Client: The target is BolA-like protein 3 from Scleractinia: MIYSLIEAESEGEKKIAEILKQNFSASQIAVKDISGGCGAMYEIFVESEDFRGKRQVQQHRLVNKALGDEVKSMHGLRIFTAIPEEK

The starting minibinder is: GVERMLAEASALLGGVPPSDDLEEQSIINKAQMNVKIAERALRKFKKDPSRQTRRRLRMKVRHAIEALRALIRQSKDPELRRRARRIIRRYLQ

Computed backbone of the complex, before any changes:
């Protein structure tokens, strides 16, 4: 079967993960609240073909754009991106 | 076991410098994240040992190993590949 596409546990994490799912053709999404559950700081991982051929700064810009106004309520955001293995 | 393997993987990956190769950096990022996810699953299992938390831990450990194997296949650093291979071999014994 299908492996878990999304790793998100808290309601805040799930909300962000859903936004990312709606905006990317993602093979993996992980969202982690790194502020002890306060929702102030997040670490985000997105693996998507949408990133292929783009420099890392451009990949991160796409993630920030997808999050839109949601980013404004955060004190910190760490973005990690990946491109799926070819095959 | 699992705790030692994840600690060794985390230490190994924490020492990996950024790569100018986008595909290599992608694999590093994925391995780092999947190890972190497995560590979180281990902490939850240790707090609440149950069939569900054990099953989830096993699944996330499998994902972390798969990400490490991708690193072994595609990293340009032979020492990184050797050390990652040793971590997996030791765990599977």
């Amino acid at each position: 079967m299908i492996y878990s596409l999304i790793e998100a546990e808290s309601e805040g994490e799930k909300k962000i993960a859903e936004i990312l799912k709606q905006n990317f053709s993602a093979s993996q999404i992980a969202v982690k609240d790194i502020s002890g559950g306060c929702g102030a700081m997040y670490e985000i991982f997105v693996e998507s073909e949408d990133f292929r051929g783009k420099r890392q700064v451009q990949q991160h810009r796409l993630v920030n754009k997808a999050l839109g106004d949601e980013v404004k309520s955060m004190h910190g955001l760490r973005i990690f991106t990946a491109i799926p293995e070819e095959k | 076991g699992v705790e030692r393997m994840l600690a060794e993987a985390s230490a190994l990956l924490g020492g990996v410098p950024p790569s100018d190769d986008l595909e290599e950096q992608s694999i590093i990022n994925k391995a780092q994240m999947n190890v972190k996810i497995a560590e979180r699953a281990l902490r939850k299992f240790k707090k609440d040992p149950s069939r569900q938390t054990r099953r989830r831990l096993r699944m996330k450990v499998r994902h972390a190993i798969e990400a490490l194997r991708a690193l072994i296949r595609q990293s340009k650093d032979p020492e990184l590949r050797r050390r990652a291979r040793r971590i997996i071999r030791r765990y599977l014994q």

Where do they meet?

Consultant: Binder helix 2 crosses the target's strands at Phe45 and Phe80, while helix 3 reaches target Glu7, Glu9 and Glu85. All structures and outcomes here are computed, with no experimental confirmation. Each candidate modifies the best design so far.

Client: What about binder serine 26 to phenylalanine and isoleucine 37 to histidine? Ser26 touches target Ala82 and Ile83; Ile37 touches target Glu7.

Consultant: Predicted binding is greatly reduced, with no reliable pose. Phenylalanine may not fit so near the target's backbone.

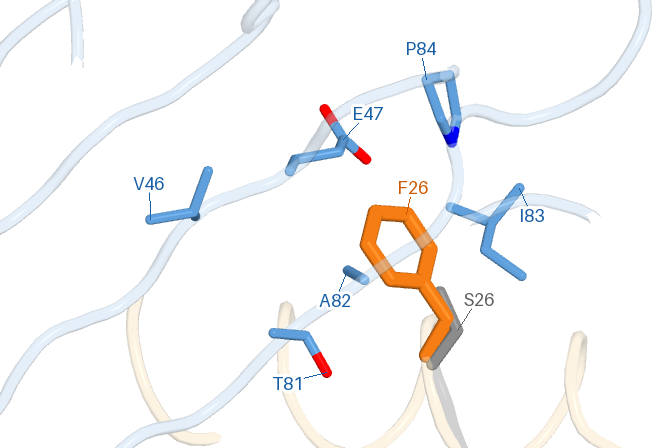
Serine 26 (gray) to phenylalanine (orange), overlaid on the earlier pose beside target Ala82 and Ile83 (blue). Throughout, dashed lines are the polar contacts of just the one model drawn; the text follows the consensus of the predictions, so the two can differ.

Client: Methionine 33 to phenylalanine and lysine 36 to valine? Met33 covers target Ala30, Glu43 and Phe45; Lys36 pairs with that glutamate.

Consultant: This is predicted to bind worse. Val36 meets target Lys32, but both positions lose Glu43, a plausible cause.

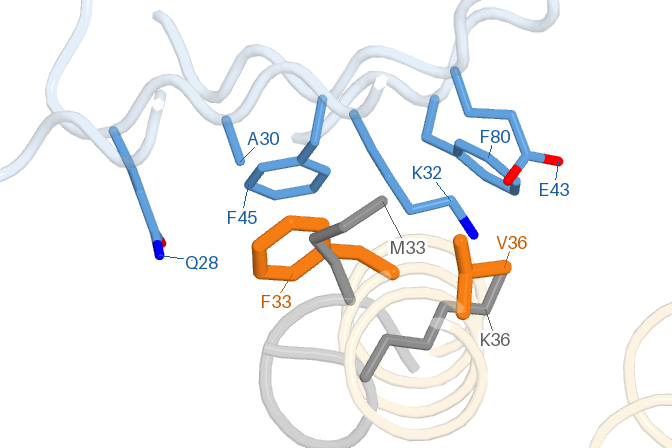
Phe33 and Val36 replacements near target Glu43 and Phe45.

Client: Lysine 30 to valine and methionine 33 to tryptophan? Both originals touch target Phe45, and Lys30 salt-bridges target Glu47.

Consultant: Binding is far less likely, by the model, and placement is uncertain. Lost charge or added bulk could be responsible.

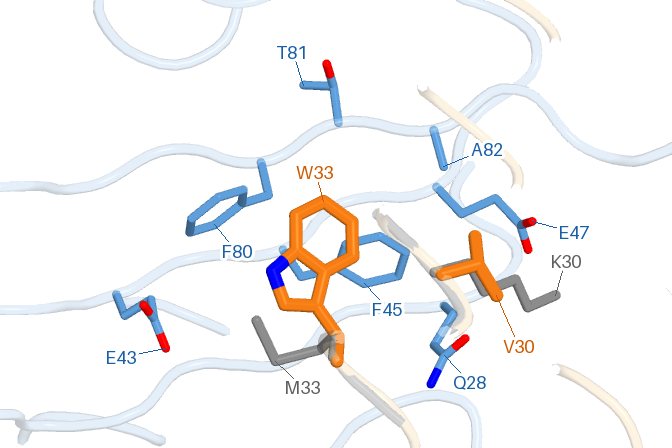
Val30 and Trp33 replacements overlaid near target Phe45 and Glu47.

Client: At those same contacts, lysine 30 to phenylalanine, methionine 33 to tyrosine and lysine 36 to glutamine?

Consultant: The set is predicted to be very harmful. No dependable pose emerges, perhaps because two salt bridges are removed.

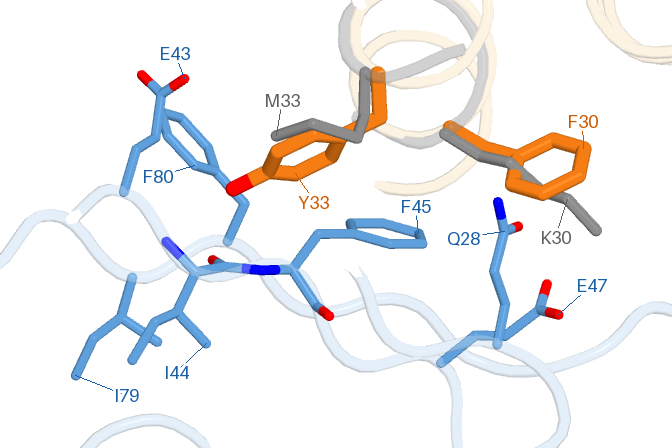
Phe30 and Tyr33 replacements overlaid near target Glu43 and Glu47.

Client: Lysine 30 to glutamate and alanine 70 to leucine? Ala70, on helix 3, grazes target Glu85.

Consultant: Predicted binding falls sharply, leaving contacts unresolved. Glu30 would probably repel target Glu47, the lysine's former partner.

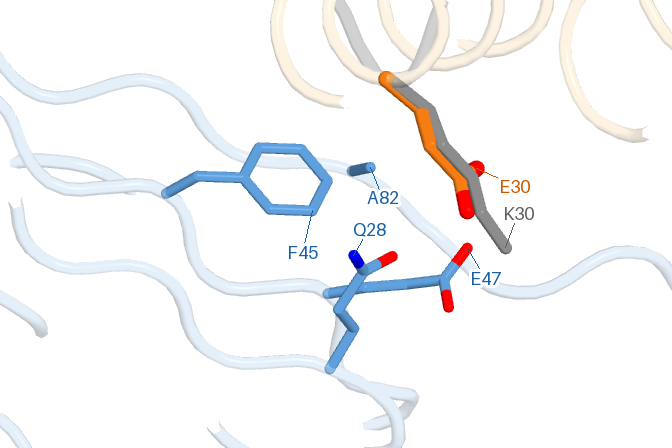
The Glu30 replacement overlaid near target Glu47.

Client: Lysine 44 to histidine and glutamine 74 to tyrosine? Lys44 pairs with target Glu9; Gln74 hydrogen-bonds target Glu85.

Consultant: This is predicted to bind much worse, without a settled pose. Mostly neutral histidine may substitute poorly in a salt bridge.

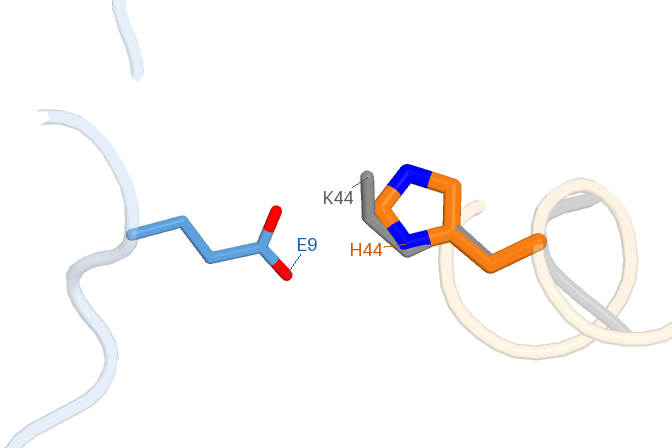
The His44 replacement overlaid near target Glu9.

Client: Leucine 22 to aspartate and serine 26 to glycine? Leu22 rests against target Arg55; Ser26 hydrogen-bonds target Ile83's backbone.

Consultant: Predicted binding is greatly improved, making this the best design so far. Asp22 keeps the arginine contact and hydrogen-bonds target Gln56's backbone, and binder Gln25 also reaches that glutamine. Glycine may let the helix settle closer, though neither replacement is isolated.

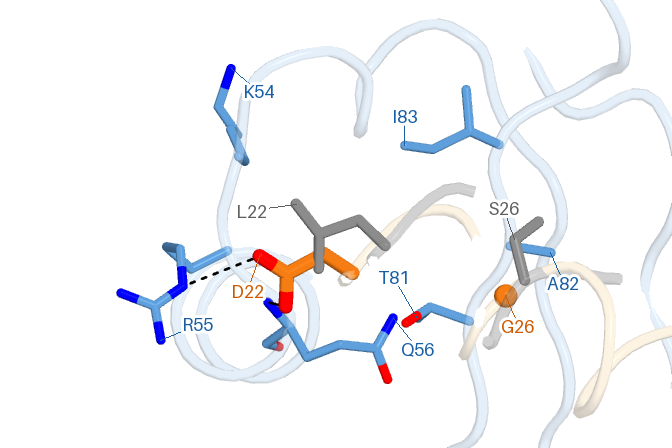
Asp22 and Gly26 replacements near target Arg55, Gln56 and Ala82.

Client: Glycine 26 to threonine and asparagine 29 to isoleucine? Gly26 skims target Gln56, Thr81 and Ala82; Asn29 touches target Phe80 and hydrogen-bonds Thr81's backbone.

Consultant: By the model, binding is much less likely. No trustworthy pose results; branched side chains may crowd this spot, and isoleucine's cannot hydrogen-bond.

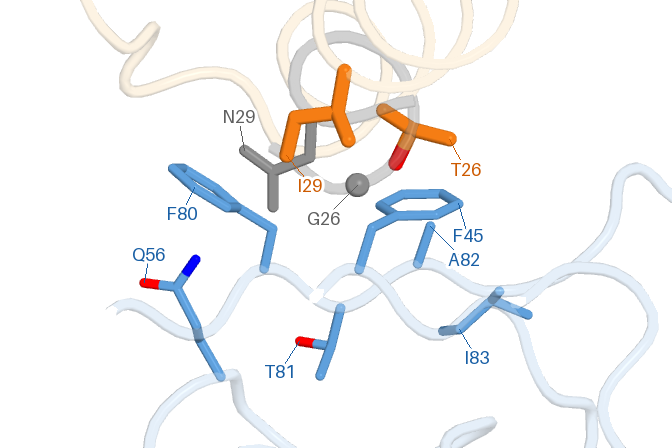
Thr26 and Ile29 replacements near target Phe80 and Thr81.

Client: Asparagine 29 to tryptophan and lysine 60 to histidine? Lys60 salt-bridges target Glu7.

Consultant: Predicted binding drops steeply. Trp29 touches target Gln56, His60, Phe80 and Thr81 but loses the backbone bond, while binder His60 trades the salt bridge for a hydrogen bond. Broader contact apparently cannot compensate.

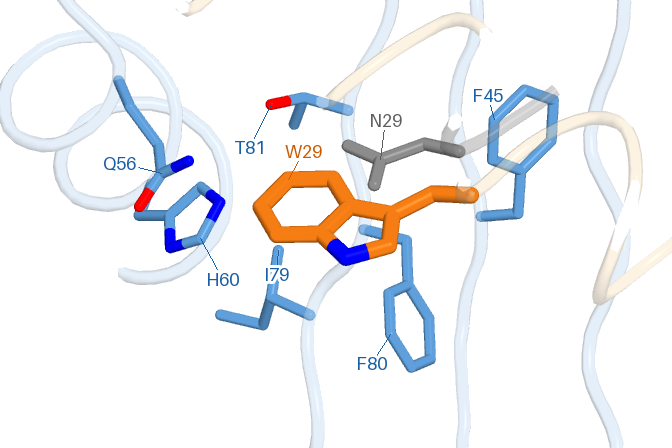
The Trp29 replacement near target Phe80 and Thr81.

Client: Asparagine 29 to histidine, lysine 44 to histidine and histidine 63 to tyrosine? His63 lies against target Leu5.

Consultant: Together they are predicted to be very harmful. Tyr63 keeps that contact, so losing the bond to target Thr81 and the bridge to target Glu9 seems the likelier cause.

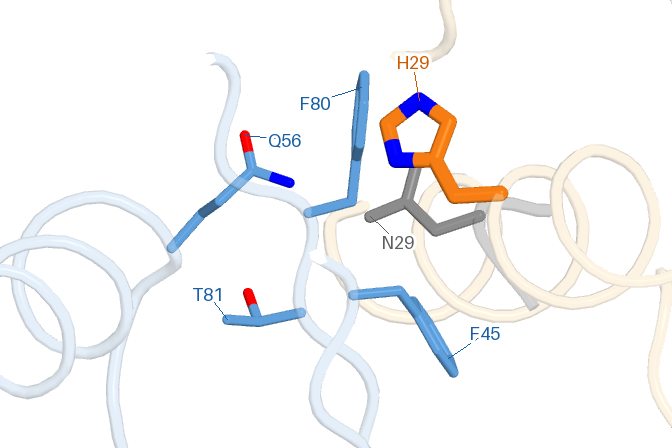
The His29 replacement near target Phe80 and Thr81.

Client: Glutamine 32 to lysine, alanine 70 to valine and glutamine 74 to arginine? Gln32 has no lasting partner; the others border target Glu85.

Consultant: Predicted binding is reduced. Val70 now presses against that glutamate while Arg74 hardly reaches it, which offers no clear explanation.

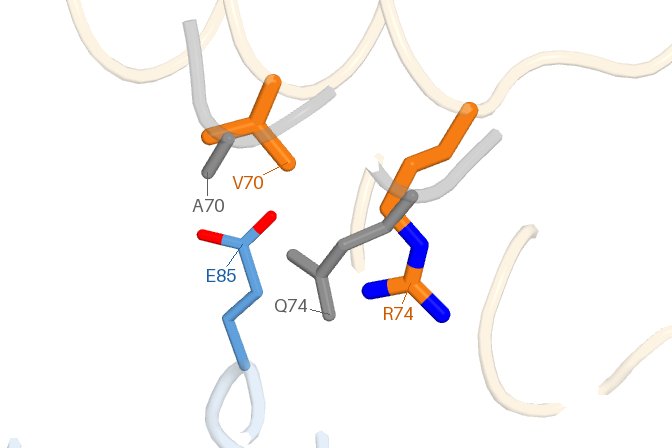
Val70 and Arg74 replacements near target Glu85.

Client: Isoleucine 28 to leucine and alanine 70 to lysine? Ile28 lacks steady target contact, and Ala70 only brushes target Glu85.

Consultant: This is predicted to bind better and becomes the best design so far. Lys70 salt-bridges target Glu47, hydrogen-bonds target Ile83's backbone and lies along Glu85. That may explain the gain, though Leu28, still without a partner, could contribute indirectly.

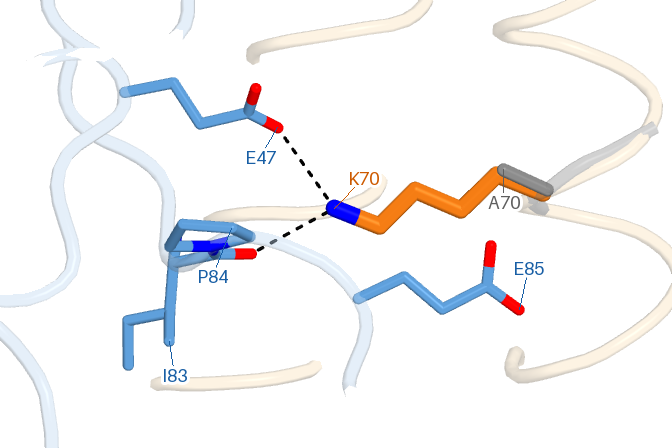
The Lys70 replacement near target Glu47, Ile83 and Glu85.

Client: Glutamate 23 to isoleucine, isoleucine 27 to alanine and methionine 33 to isoleucine? Glu23 grazes target Ile83, Ile27 has no regular partner, and Met33 covers target Ala30, Glu43 and Phe45.

Consultant: Binding is more likely, by the model, so all three carry forward. Ile23 nestles against target Ile83, Ile33 keeps only target Phe45, and Ala27 stays clear. Better hydrophobic fit is a possible reason.

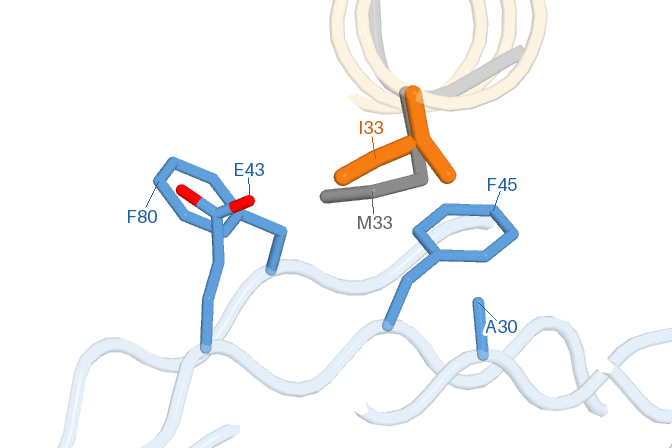
The Ile33 replacement near target Phe45 and Phe80.

Client: Aspartate 22 to tryptophan and isoleucine 23 to glutamate? Asp22 now salt-bridges target Arg55 and bonds to Gln56; Ile23 touches target Ile83.

Consultant: This candidate is predicted to bind far worse. Trp22 touches the aspartate's partners without either polar bond, and Glu23 switches to target Arg52. That new salt bridge apparently cannot offset the losses.

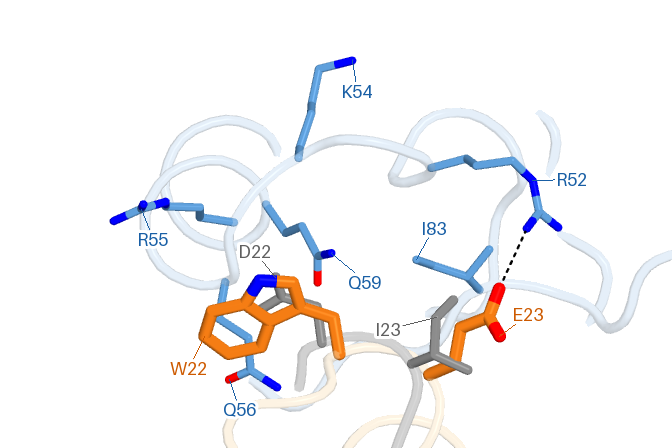
Trp22 and Glu23 replacements near target Arg52, Arg55 and Gln56.

Client: Aspartate 22 to isoleucine, asparagine 29 to aspartate and glutamine 74 to alanine? Their target partners include Arg55, Thr81 and Glu85, respectively.

Consultant: Predicted binding is greatly reduced, with no convincing arrangement. Possible costs are Asp22's lost bonds and a charge placed beside the target's aromatic rings.

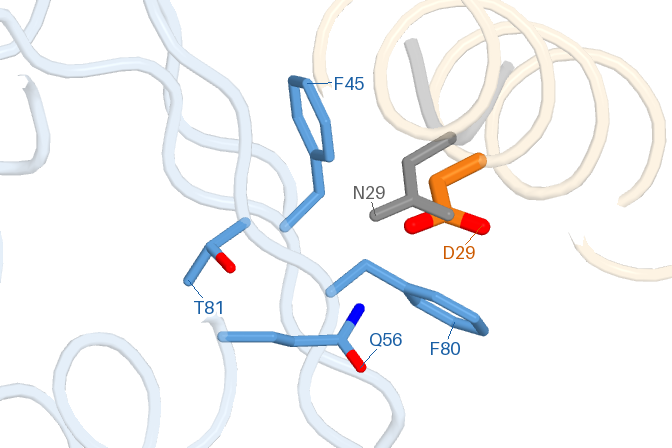
The Asp29 replacement near target Phe45, Phe80 and Thr81.

Client: Isoleucine 33 to methionine and glutamine 74 to lysine? The originals touch target Phe45 and Glu85, respectively.

Consultant: The pair is predicted to be harmful. Met33 adds target Ala30 and Lys74 salt-bridges target Glu85, while binder Lys30 loses its bond to target Gln28. These mixed changes leave the cause unclear.

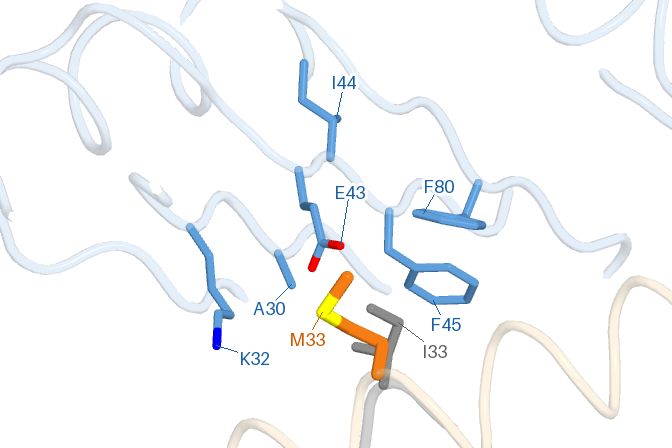
The Met33 replacement near target Ala30 and Phe45.

Client: Lysine 70 to valine and glutamine 74 to arginine? Both originals touch target Glu85; Lys70 also holds target Glu47 and Ile83.

Consultant: Predicted binding is essentially unchanged, and the best design so far stands. Val70 retains only the Glu85 contact. Arg74, although near target Arg52, hydrogen-bonds the target's backbone at Ile83 and Pro84, perhaps compensating.

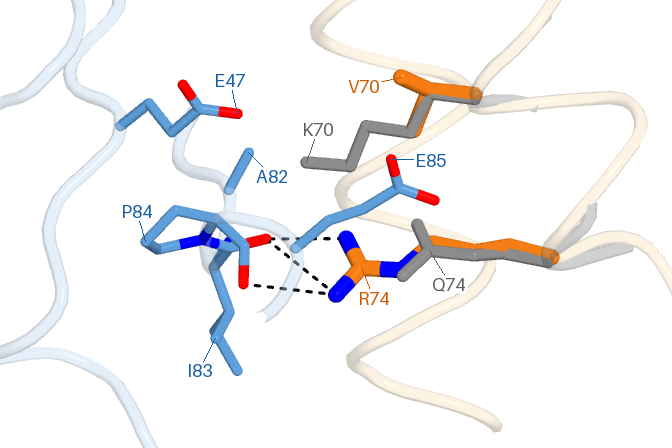
Val70 and Arg74 replacements near target Ile83, Pro84 and Glu85.

Client: Glycine 26 to histidine, asparagine 34 to lysine and isoleucine 37 to glutamine? Gly26 skims target Ala82, Asn34 hydrogen-bonds target Gln28, and Ile37 meets target Glu7.

Consultant: The model makes binding far less likely and gives no firm placement. Crowding at position 26 is again a suspect.

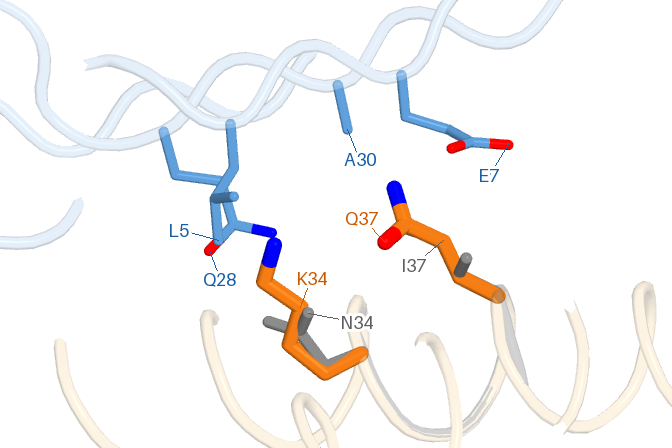
Lys34 and Gln37 replacements overlaid near target Glu7 and Gln28.

Client: Lysine 30 to asparagine and isoleucine 37 to asparagine? Lys30 engages target Gln28, Phe45 and Glu47; Ile37 still meets target Glu7.

Consultant: This is predicted to bind much worse, with contacts undetermined. Short, neutral asparagine probably supplies neither lysine's reach and charge nor isoleucine's packing.

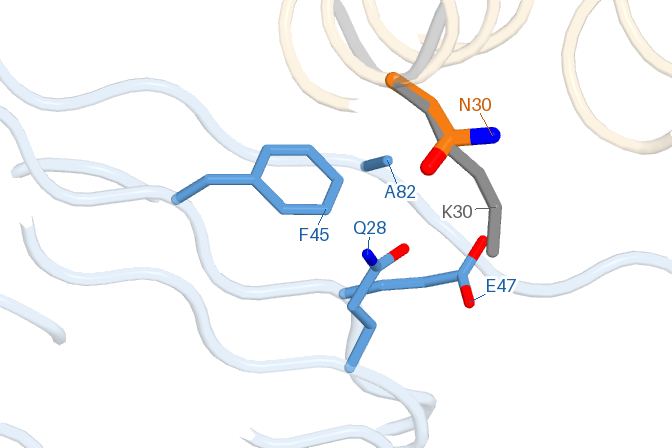
The Asn30 replacement overlaid near target Phe45 and Glu47.

Client: Which design is best overall?

Consultant: The one carrying Asp22, Ile23, Gly26, Ala27, Leu28, Ile33 and Lys70, predicted to bind far better than the start: GVERMLAEASALLGGVPPSDDDIEQGALNKAQINVKIAERALRKFKKDPSRQTRRRLRMKVRHAIEALRKLIRQSKDPELRRRARRIIRRYLQ

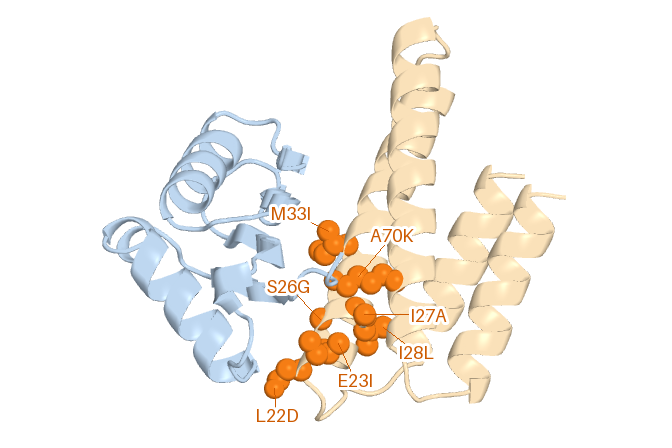
The final complex, with the target pale blue, the binder pale orange and changed side chains as orange spheres.

Client: What does this target want from a binder?

Consultant: The predictions favor a close-fitting helix 2, with tiny glycine at 26, asparagine at 29 to bond target Thr81's backbone, and compact hydrophobic side chains at 23 and 33 against target Ile83 and Phe45.

Around that core they favor complementary charges: Asp22 for target Arg55, Lys30 for target Glu47, Lys36 for target Glu43, and Lys44 and Lys60 for target Glu9 and Glu7. Helix 3 seems able to reach target Ile83's backbone with either Lys70 or Arg74.

They disfavor bulk at binder positions 26 and 29, aromatics at 33, polar replacements at 37, and losing the charge at 22 or 30. Because the replacements come in groups, each single-position preference remains an inference.